Nanobody substitutions against a bacterial GNAT family acetyltransferase

The target is a bacterial GNAT family acetyltransferase, possibly one domain of it: MIDLHGQISFAFLKKSRFTGSYKGMRYLLQKQEREKEAPKEEPPAGEDPGEKQAPVTKTVLEAVIWPEPFNYEVTKADKKHGKDFPFCEDGLWEAVGWLNREFEAGHF

The starting nanobody, numbered sequentially along the chain, is: QVQLVESGGGLVRTGGSLRLSCAASGSISEISRAKWYRQAPGLQREWIATIYYGGLVKYASSVEGRFTGSRENEETVYLYLNNLEPEDTAVYYCEVRLDGSDDHYWGQGTQVTVSS

The predicted pose of the binder on its target:
Amino acid sequence: MIDLHGQISFAFLKKSRFTGSYKGMRYLLQKQEREKEAPKEEPPAGEDPGEKQAPVTKTVLEAVIWPEPFNYEVTKADKKHGKDFPFCEDGLWEAVGWLNREFEAGHF
Amino acid sequence: QVQLVESGGGLVRTGGSLRLSCAASGSISEISRAKWYRQAPGLQREWIATIYYGGLVKYASSVEGRFTGSRENEETVYLYLNNLEPEDTAVYYCEVRLDGSDDHYWGQGTQVTVSS
Repeated sequence: MIDLHGQISFAFLKKSRFTGSYKGMRYLLQKQEREKEAPKEEPPAGEDPGEKQAPVTKTVLEAVIWPEPFNYEVTKADKKHGKDFPFCEDGLWEAVGWLNREFEAGHF
Repeated sequence: QVQLVESGGGLVRTGGSLRLSCAASGSISEISRAKWYRQAPGLQREWIATIYYGGLVKYASSVEGRFTGSRENEETVYLYLNNLEPEDTAVYYCEVRLDGSDDHYWGQGTQVTVSS
């Protein structure tokens, strides 16, 4: 099984992505910003018409798997399979659990 | 309409065993992780185990070696309580996060009472 205890920390993921391989499955863990649906409230009367609302984003932990032999950037999108997890300590271990489940099911 | 139901508590003698169950019903999403806590009267709630996606389990040092967490399926986890002592007497709670949700769900708790 993939055991990353002692090899990766949540603090590392705040600054860097992590990639690895396990028996034919490549994987990546990274911080990712996802765009939420923008609020659709009308602006108050008298606001500058040129002002736009910034997109609301949420930070997630993205896990991605794909089959060997290529790295993340070279592998075609239709070969990649991903899932988002909360960007926190628990989310890291949820993601590692998911990597192992996908490996055991052969979903790469 | 997710309902989280703990069960399996009861009265046992010192040295006995119980299996607690935590089941999410009314959901099409699976449990991404489940945390077990306990609270004895007059004390703060204590974390005891977390069961993650794929069945990885982490334990508090106070219960490691005696309690075992496991995942039964996408909607149900267990906590096996072995070699119970009177100080294990508490209400046991399960808290889950479902896959694809930011919401956390708590059960109402199941009473465990260990007699000498």

All structures and binding effects here are computed predictions, not experimental measurements.

Trial 1 makes R33S, G54A and K58R in the starting design, and the predicted effect is strongly negative. Binder R33 in CDR1 had rested against target E94, while in CDR2, G54 grazed target G97 and K58 lay against target W93. The variant has no reliable pose, so the loss cannot be traced to one substitution. The start remains the incumbent.

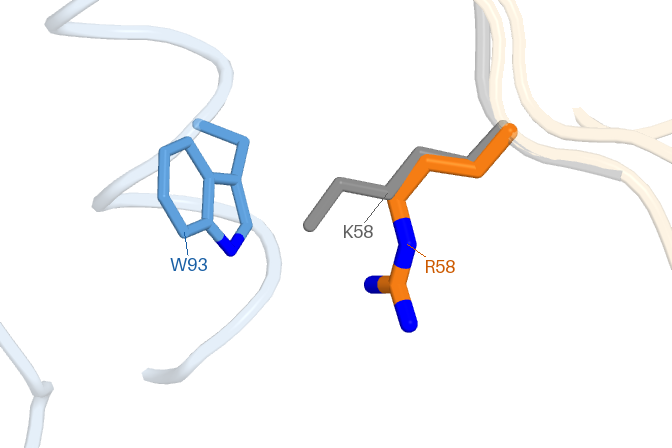
K58R placed on the incumbent's pose near target W93, with the old side chain gray, the new one orange and target residues blue. These views use one predicted model apiece and draw its polar contacts as dashes; the text goes by what most predictions agree on, which may be fewer bonds.

Trial 2, Y52D alone, is predicted to diminish binding greatly. Binder Y52 in CDR2 hydrogen-bonds to target D90 and packs against D90, W93 and E94 on the target's helix. Aspartate removes the ring and brings a negative charge toward two acids, which may be why no credible pose remains.

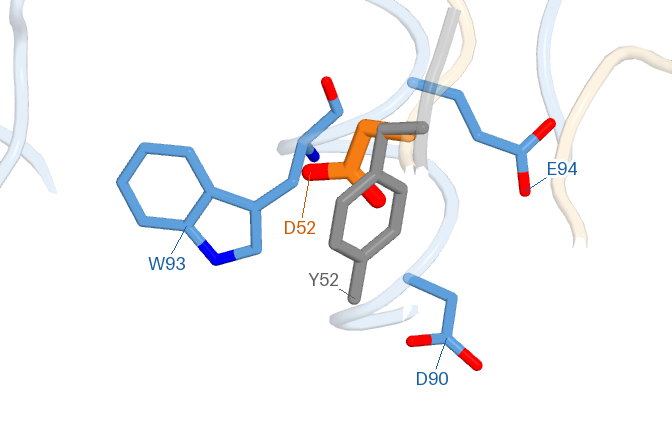
Y52D placed on the incumbent's pose, with target D90, W93 and E94.

Trial 3 combines Y53S, G54Y, D99N and D102H and gives a far poorer predicted binder, with no dependable pose. Binder Y53 had covered target F85, E94, G97, W98 and R101, a surface serine cannot span, and tyrosine adds bulk at neighboring position 54. In CDR3, D99 and D102 had formed salt bridges with the target's K83 and K58. Any of these changes could contribute.

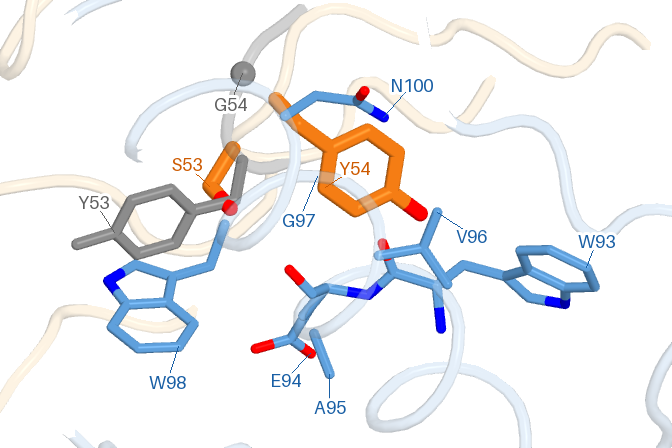
Y53S and G54Y placed on the incumbent's pose, with target residues including E94, G97, W98 and N100.

Trial 4, with E30W, K35R, Y53W and R97K, is far inferior by the score. Binder E30, K35 and R97 had paired with target R101, D90 and E94 respectively. One of those charges disappears, two change shape, and the ring at binder position 53 grows. Without a trustworthy pose, these effects cannot be separated.

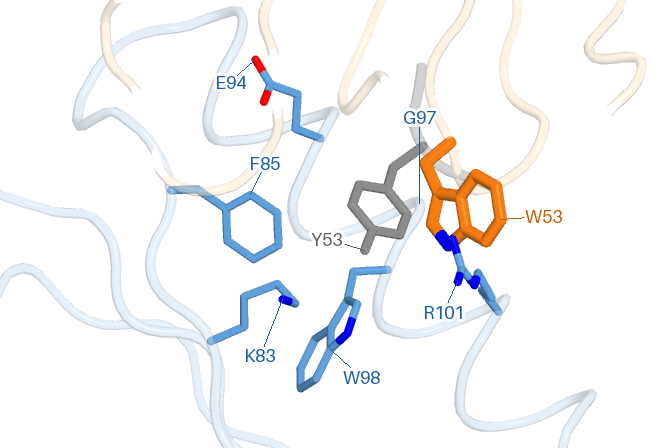
Y53W placed on the incumbent's pose, with target K83, F85, E94, G97, W98 and R101.

Trial 5 introduces E30D, S32T, R33K and R97Y, and is predicted to diminish binding sharply. Binder S32, R33 and R97 all met target E94, through a hydrogen bond, packing and a salt bridge respectively. Tyrosine cannot keep that bridge, and the shorter D30 may struggle to reach target R101, though no firm pose emerges to test either idea.

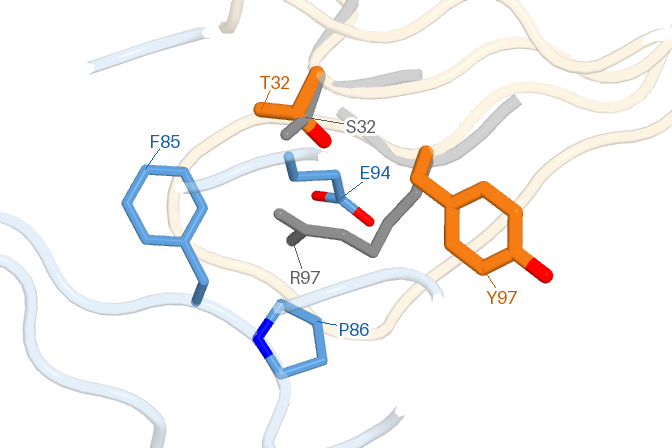
R97Y and S32T placed on the incumbent's pose, with target F85, P86 and E94.

For trial 6, which changes CDR2 with Y52E, Y53F, L56M and K58E, the predicted effect is strongly negative and the pose is uncertain. Binder Y52, L56 and K58 had all packed on target W93. Two new glutamates facing an already acidic helix are a plausible cause, but none of the four substitutions is isolated.

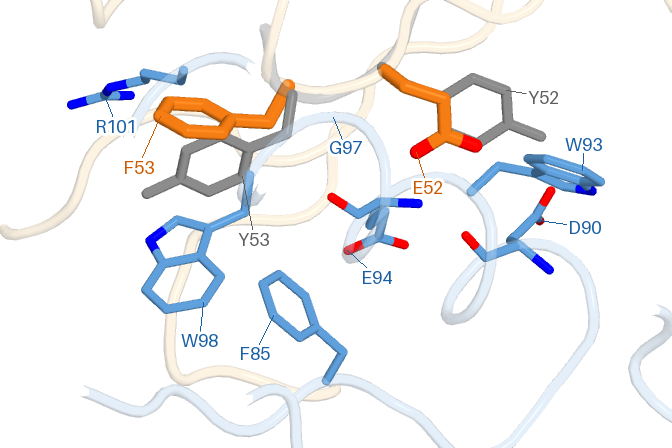
Y53F and Y52E placed on the incumbent's pose, with target residues including D90, W93, E94 and W98.

Trial 7 makes S32A, G54A and K58R, yielding a much poorer predicted binder that settles into no clear pose. Alanine at binder position 32 cannot keep the serine's hydrogen bond to target E94. The other two substitutions repeat those of trial 1, beside target G97 and W93, which casts suspicion on that pair.

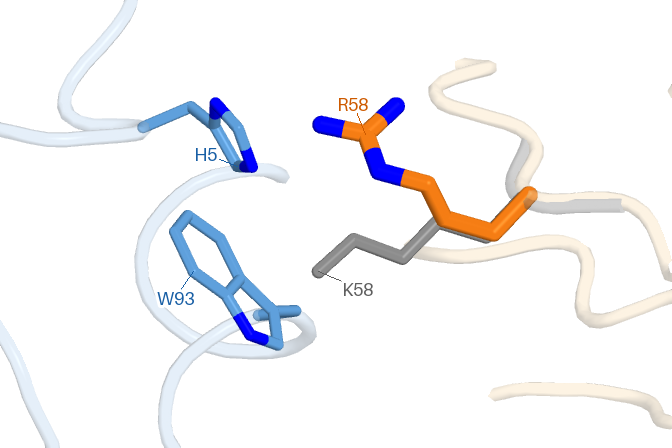
K58R placed on the incumbent's pose, with target H5 and W93.

Trial 8 is S32F alone, and it is far inferior by the score. The small binder serine had hydrogen-bonded to target E94. A phenyl ring offers no such bond and probably crowds the site, though the lack of a reliable pose leaves this an inference.

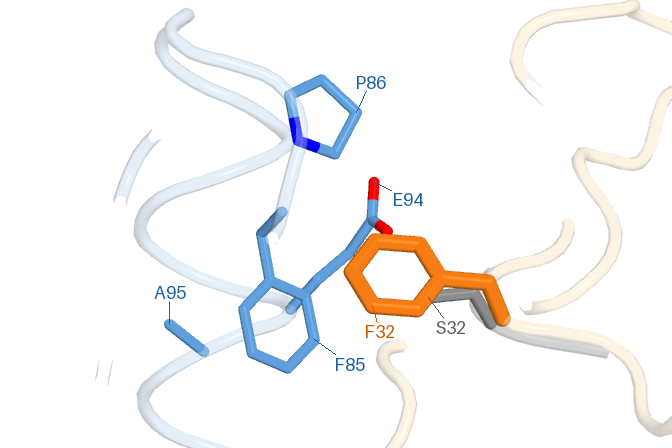
S32F placed on the incumbent's pose, with target F85, P86, E94 and A95.

Trial 9 brings together G54A, G55N and K58R and is predicted to diminish binding greatly. Binder G55 had no lasting contact with the target, and the variant gives no usable pose. The shared feature with trials 1 and 7 is again A54 alongside R58 in CDR2.

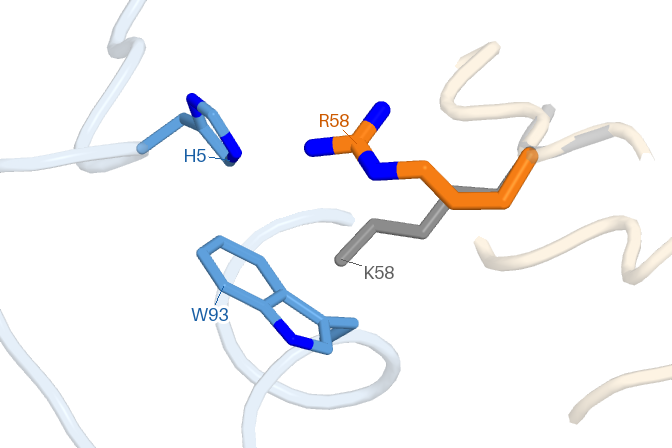
K58R on the incumbent's pose, shown with target H5 and W93.

In trial 10, D99E alone has a strongly negative predicted effect. Binder D99 packs against target K83, on a strand, and forms a salt bridge with it. Glutamate keeps the charge but adds a methylene, and no convincing pose survives. Reach may matter here, although one contact hardly explains so large a loss.

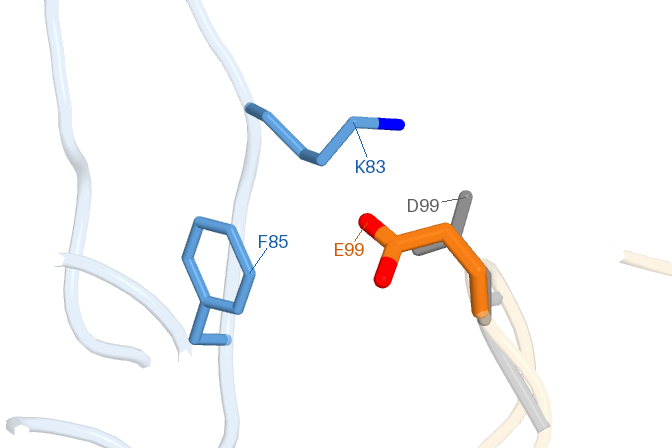
D99E placed on the incumbent's pose, with target K83 and F85.

Trial 11 makes S32A, G55N and K58R, and the variant is a better predicted binder that becomes the incumbent. Binder R58 stays against target W93 and adds a salt bridge to E89. Binder L56 gains packing on target V96 and G97. Binder A32 gives up the hydrogen bond and only brushes target E94, while N55 makes no persistent contact. Each substitution has appeared before in a losing variant containing G54A, so context evidently matters, and none earns sole credit.

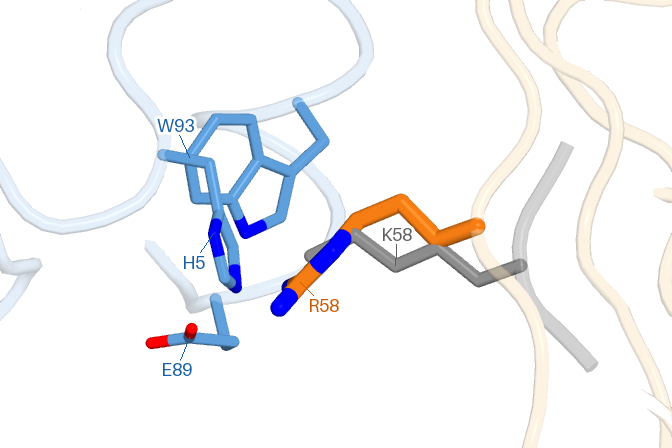
K58R with target H5, E89 and W93.

Trial 12 adds Y52F, G54S and L56I to the new incumbent and is far inferior by the score, with no settled pose. Binder F52 lacks the hydroxyl that bonded to target D90. Serine adds bulk where G54 skimmed target G97 and R101, and isoleucine reshapes the side chain lying on target W93, V96 and G97. Their shares of the loss are unknown.

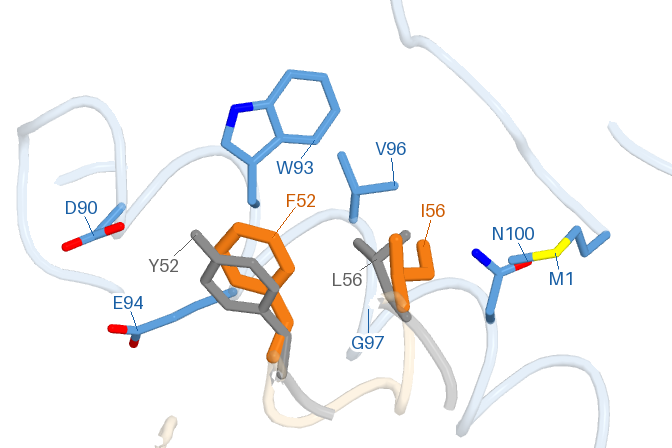
Y52F and L56I placed on the incumbent's pose, with target residues including D90, W93, E94, V96 and G97.

Trial 13, comprising G54N, R97K and D99N, is predicted to diminish binding steeply. Binder N99 cannot keep the salt bridge to target K83, and K97 lacks the broad guanidinium of the arginine that met target P86 and E94. Asparagine also enlarges binder position 54. No dependable pose is available to tell these causes apart.

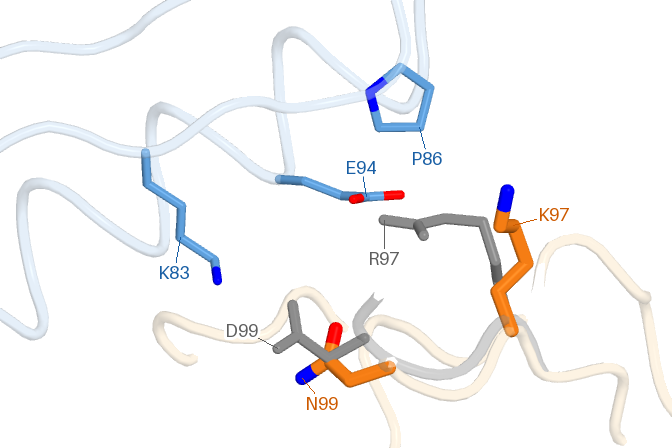
R97K and D99N placed on the incumbent's pose, with target K83, P86 and E94.

Trial 14 tests Y53F alone. The predicted effect is positive, and the substitution is carried forward. Binder F53 keeps the tyrosine's packing on target F85, E94, G97, W98 and R101 and adds K83. The ring appears to do the work here, with the hydroxyl dispensable. The loss in trial 6 therefore probably involved the other substitutions.

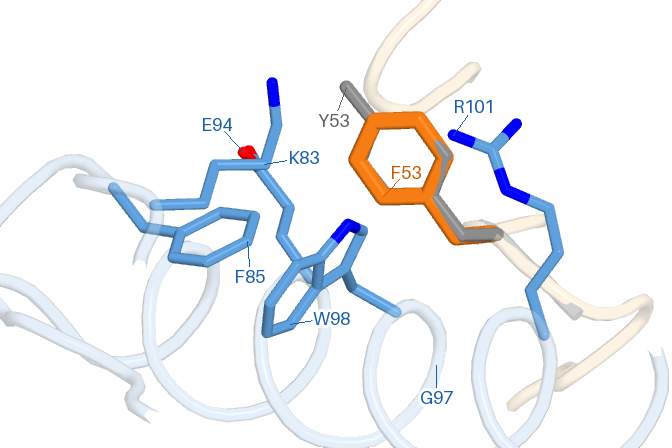
Y53F with target K83, F85, E94, G97, W98 and R101.

Trial 15 makes R33S, F53Y, G54A and R58K. Together they are predicted to boost binding, and this variant becomes the incumbent. Binder S33 trades a salt bridge that R33 had made with target D90 for a hydrogen bond to E94, and binder A32 and R97 now pack on that glutamate too. Binder A54 rests against target N100, and framework E74 gains a salt bridge to target R101. The restored binder Y53 loses target K83 and F85, while binder K58 gives up target E89, keeps W93 and adds H5. The gain belongs to the set, but it shows that A54 can be accommodated, here with lysine at 58 where the earlier losing variants had arginine.

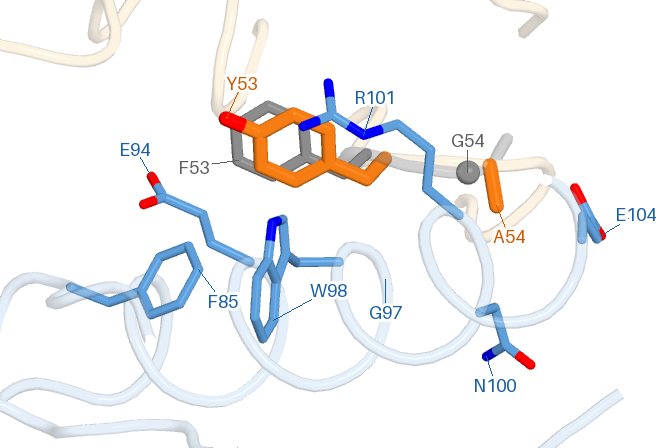
F53Y and G54A with target F85, E94, G97, W98, N100, R101 and E104.

Trial 16, with I28V, S29G, A54G and G100N, gives a poorer predicted binder and is not kept. Binder G54 loses the packing on target N100 and merely grazes G97 and R101. The bridge from binder E74 to target R101 disappears, as does the packing of binder A32 and R97 on target E94. Binder Y53 regains target F85 and binder N100 brushes target K83, apparently too little to compensate. Binder positions 28 and 29 make no lasting contact before or after. Removing the methyl at 54 may loosen the fit, but it is not tested alone.

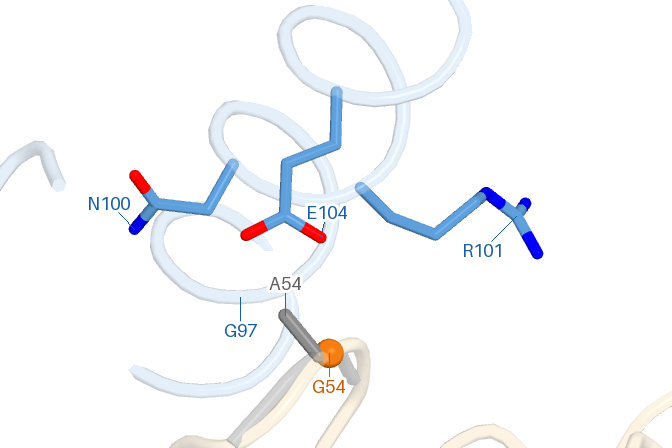
A54G with target G97, N100, R101 and E104.

The best design is that of trial 15, which differs from the start by S32A, R33S, G54A and G55N. It is a far better predicted binder than the start, with a confidently modelled interface: QVQLVESGGGLVRTGGSLRLSCAASGSISEIASAKWYRQAPGLQREWIATIYYANLVKYASSVEGRFTGSRENEETVYLYLNNLEPEDTAVYYCEVRLDGSDDHYWGQGTQVTVSS

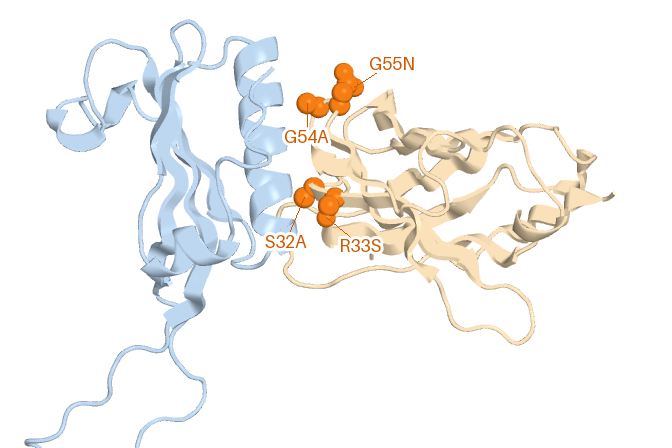
The final complex, with the target pale blue, the binder pale orange and side chains that differ from the start as orange spheres.

The predictions favor a binder that covers the target helix from D90 to R101 with CDR2. Binder position 52 suits tyrosine, which packs on target W93 and hydrogen-bonds to D90. Position 53 suits a phenylalanine or tyrosine ring over target G97 and W98. The best combination also has binder A54 against target N100, L56 on target W93, V96 and G97, and K58 on target W93 and H5, with the small A32 and S33 fitting around target E94.

Around this core, the predictions favor complementary charges: binder K35 and R97 for target D90 and E94, binder E30 and E74 for target R101, and binder D99 and D102 for target K83 and K58. The clearest things to avoid, each tested alone, are aspartate at binder position 52, phenylalanine at 32 and glutamate at 99. Residues larger than alanine at 54, replacements for R97, and A54 paired with R58 also fare badly in the predictions, though always alongside other substitutions.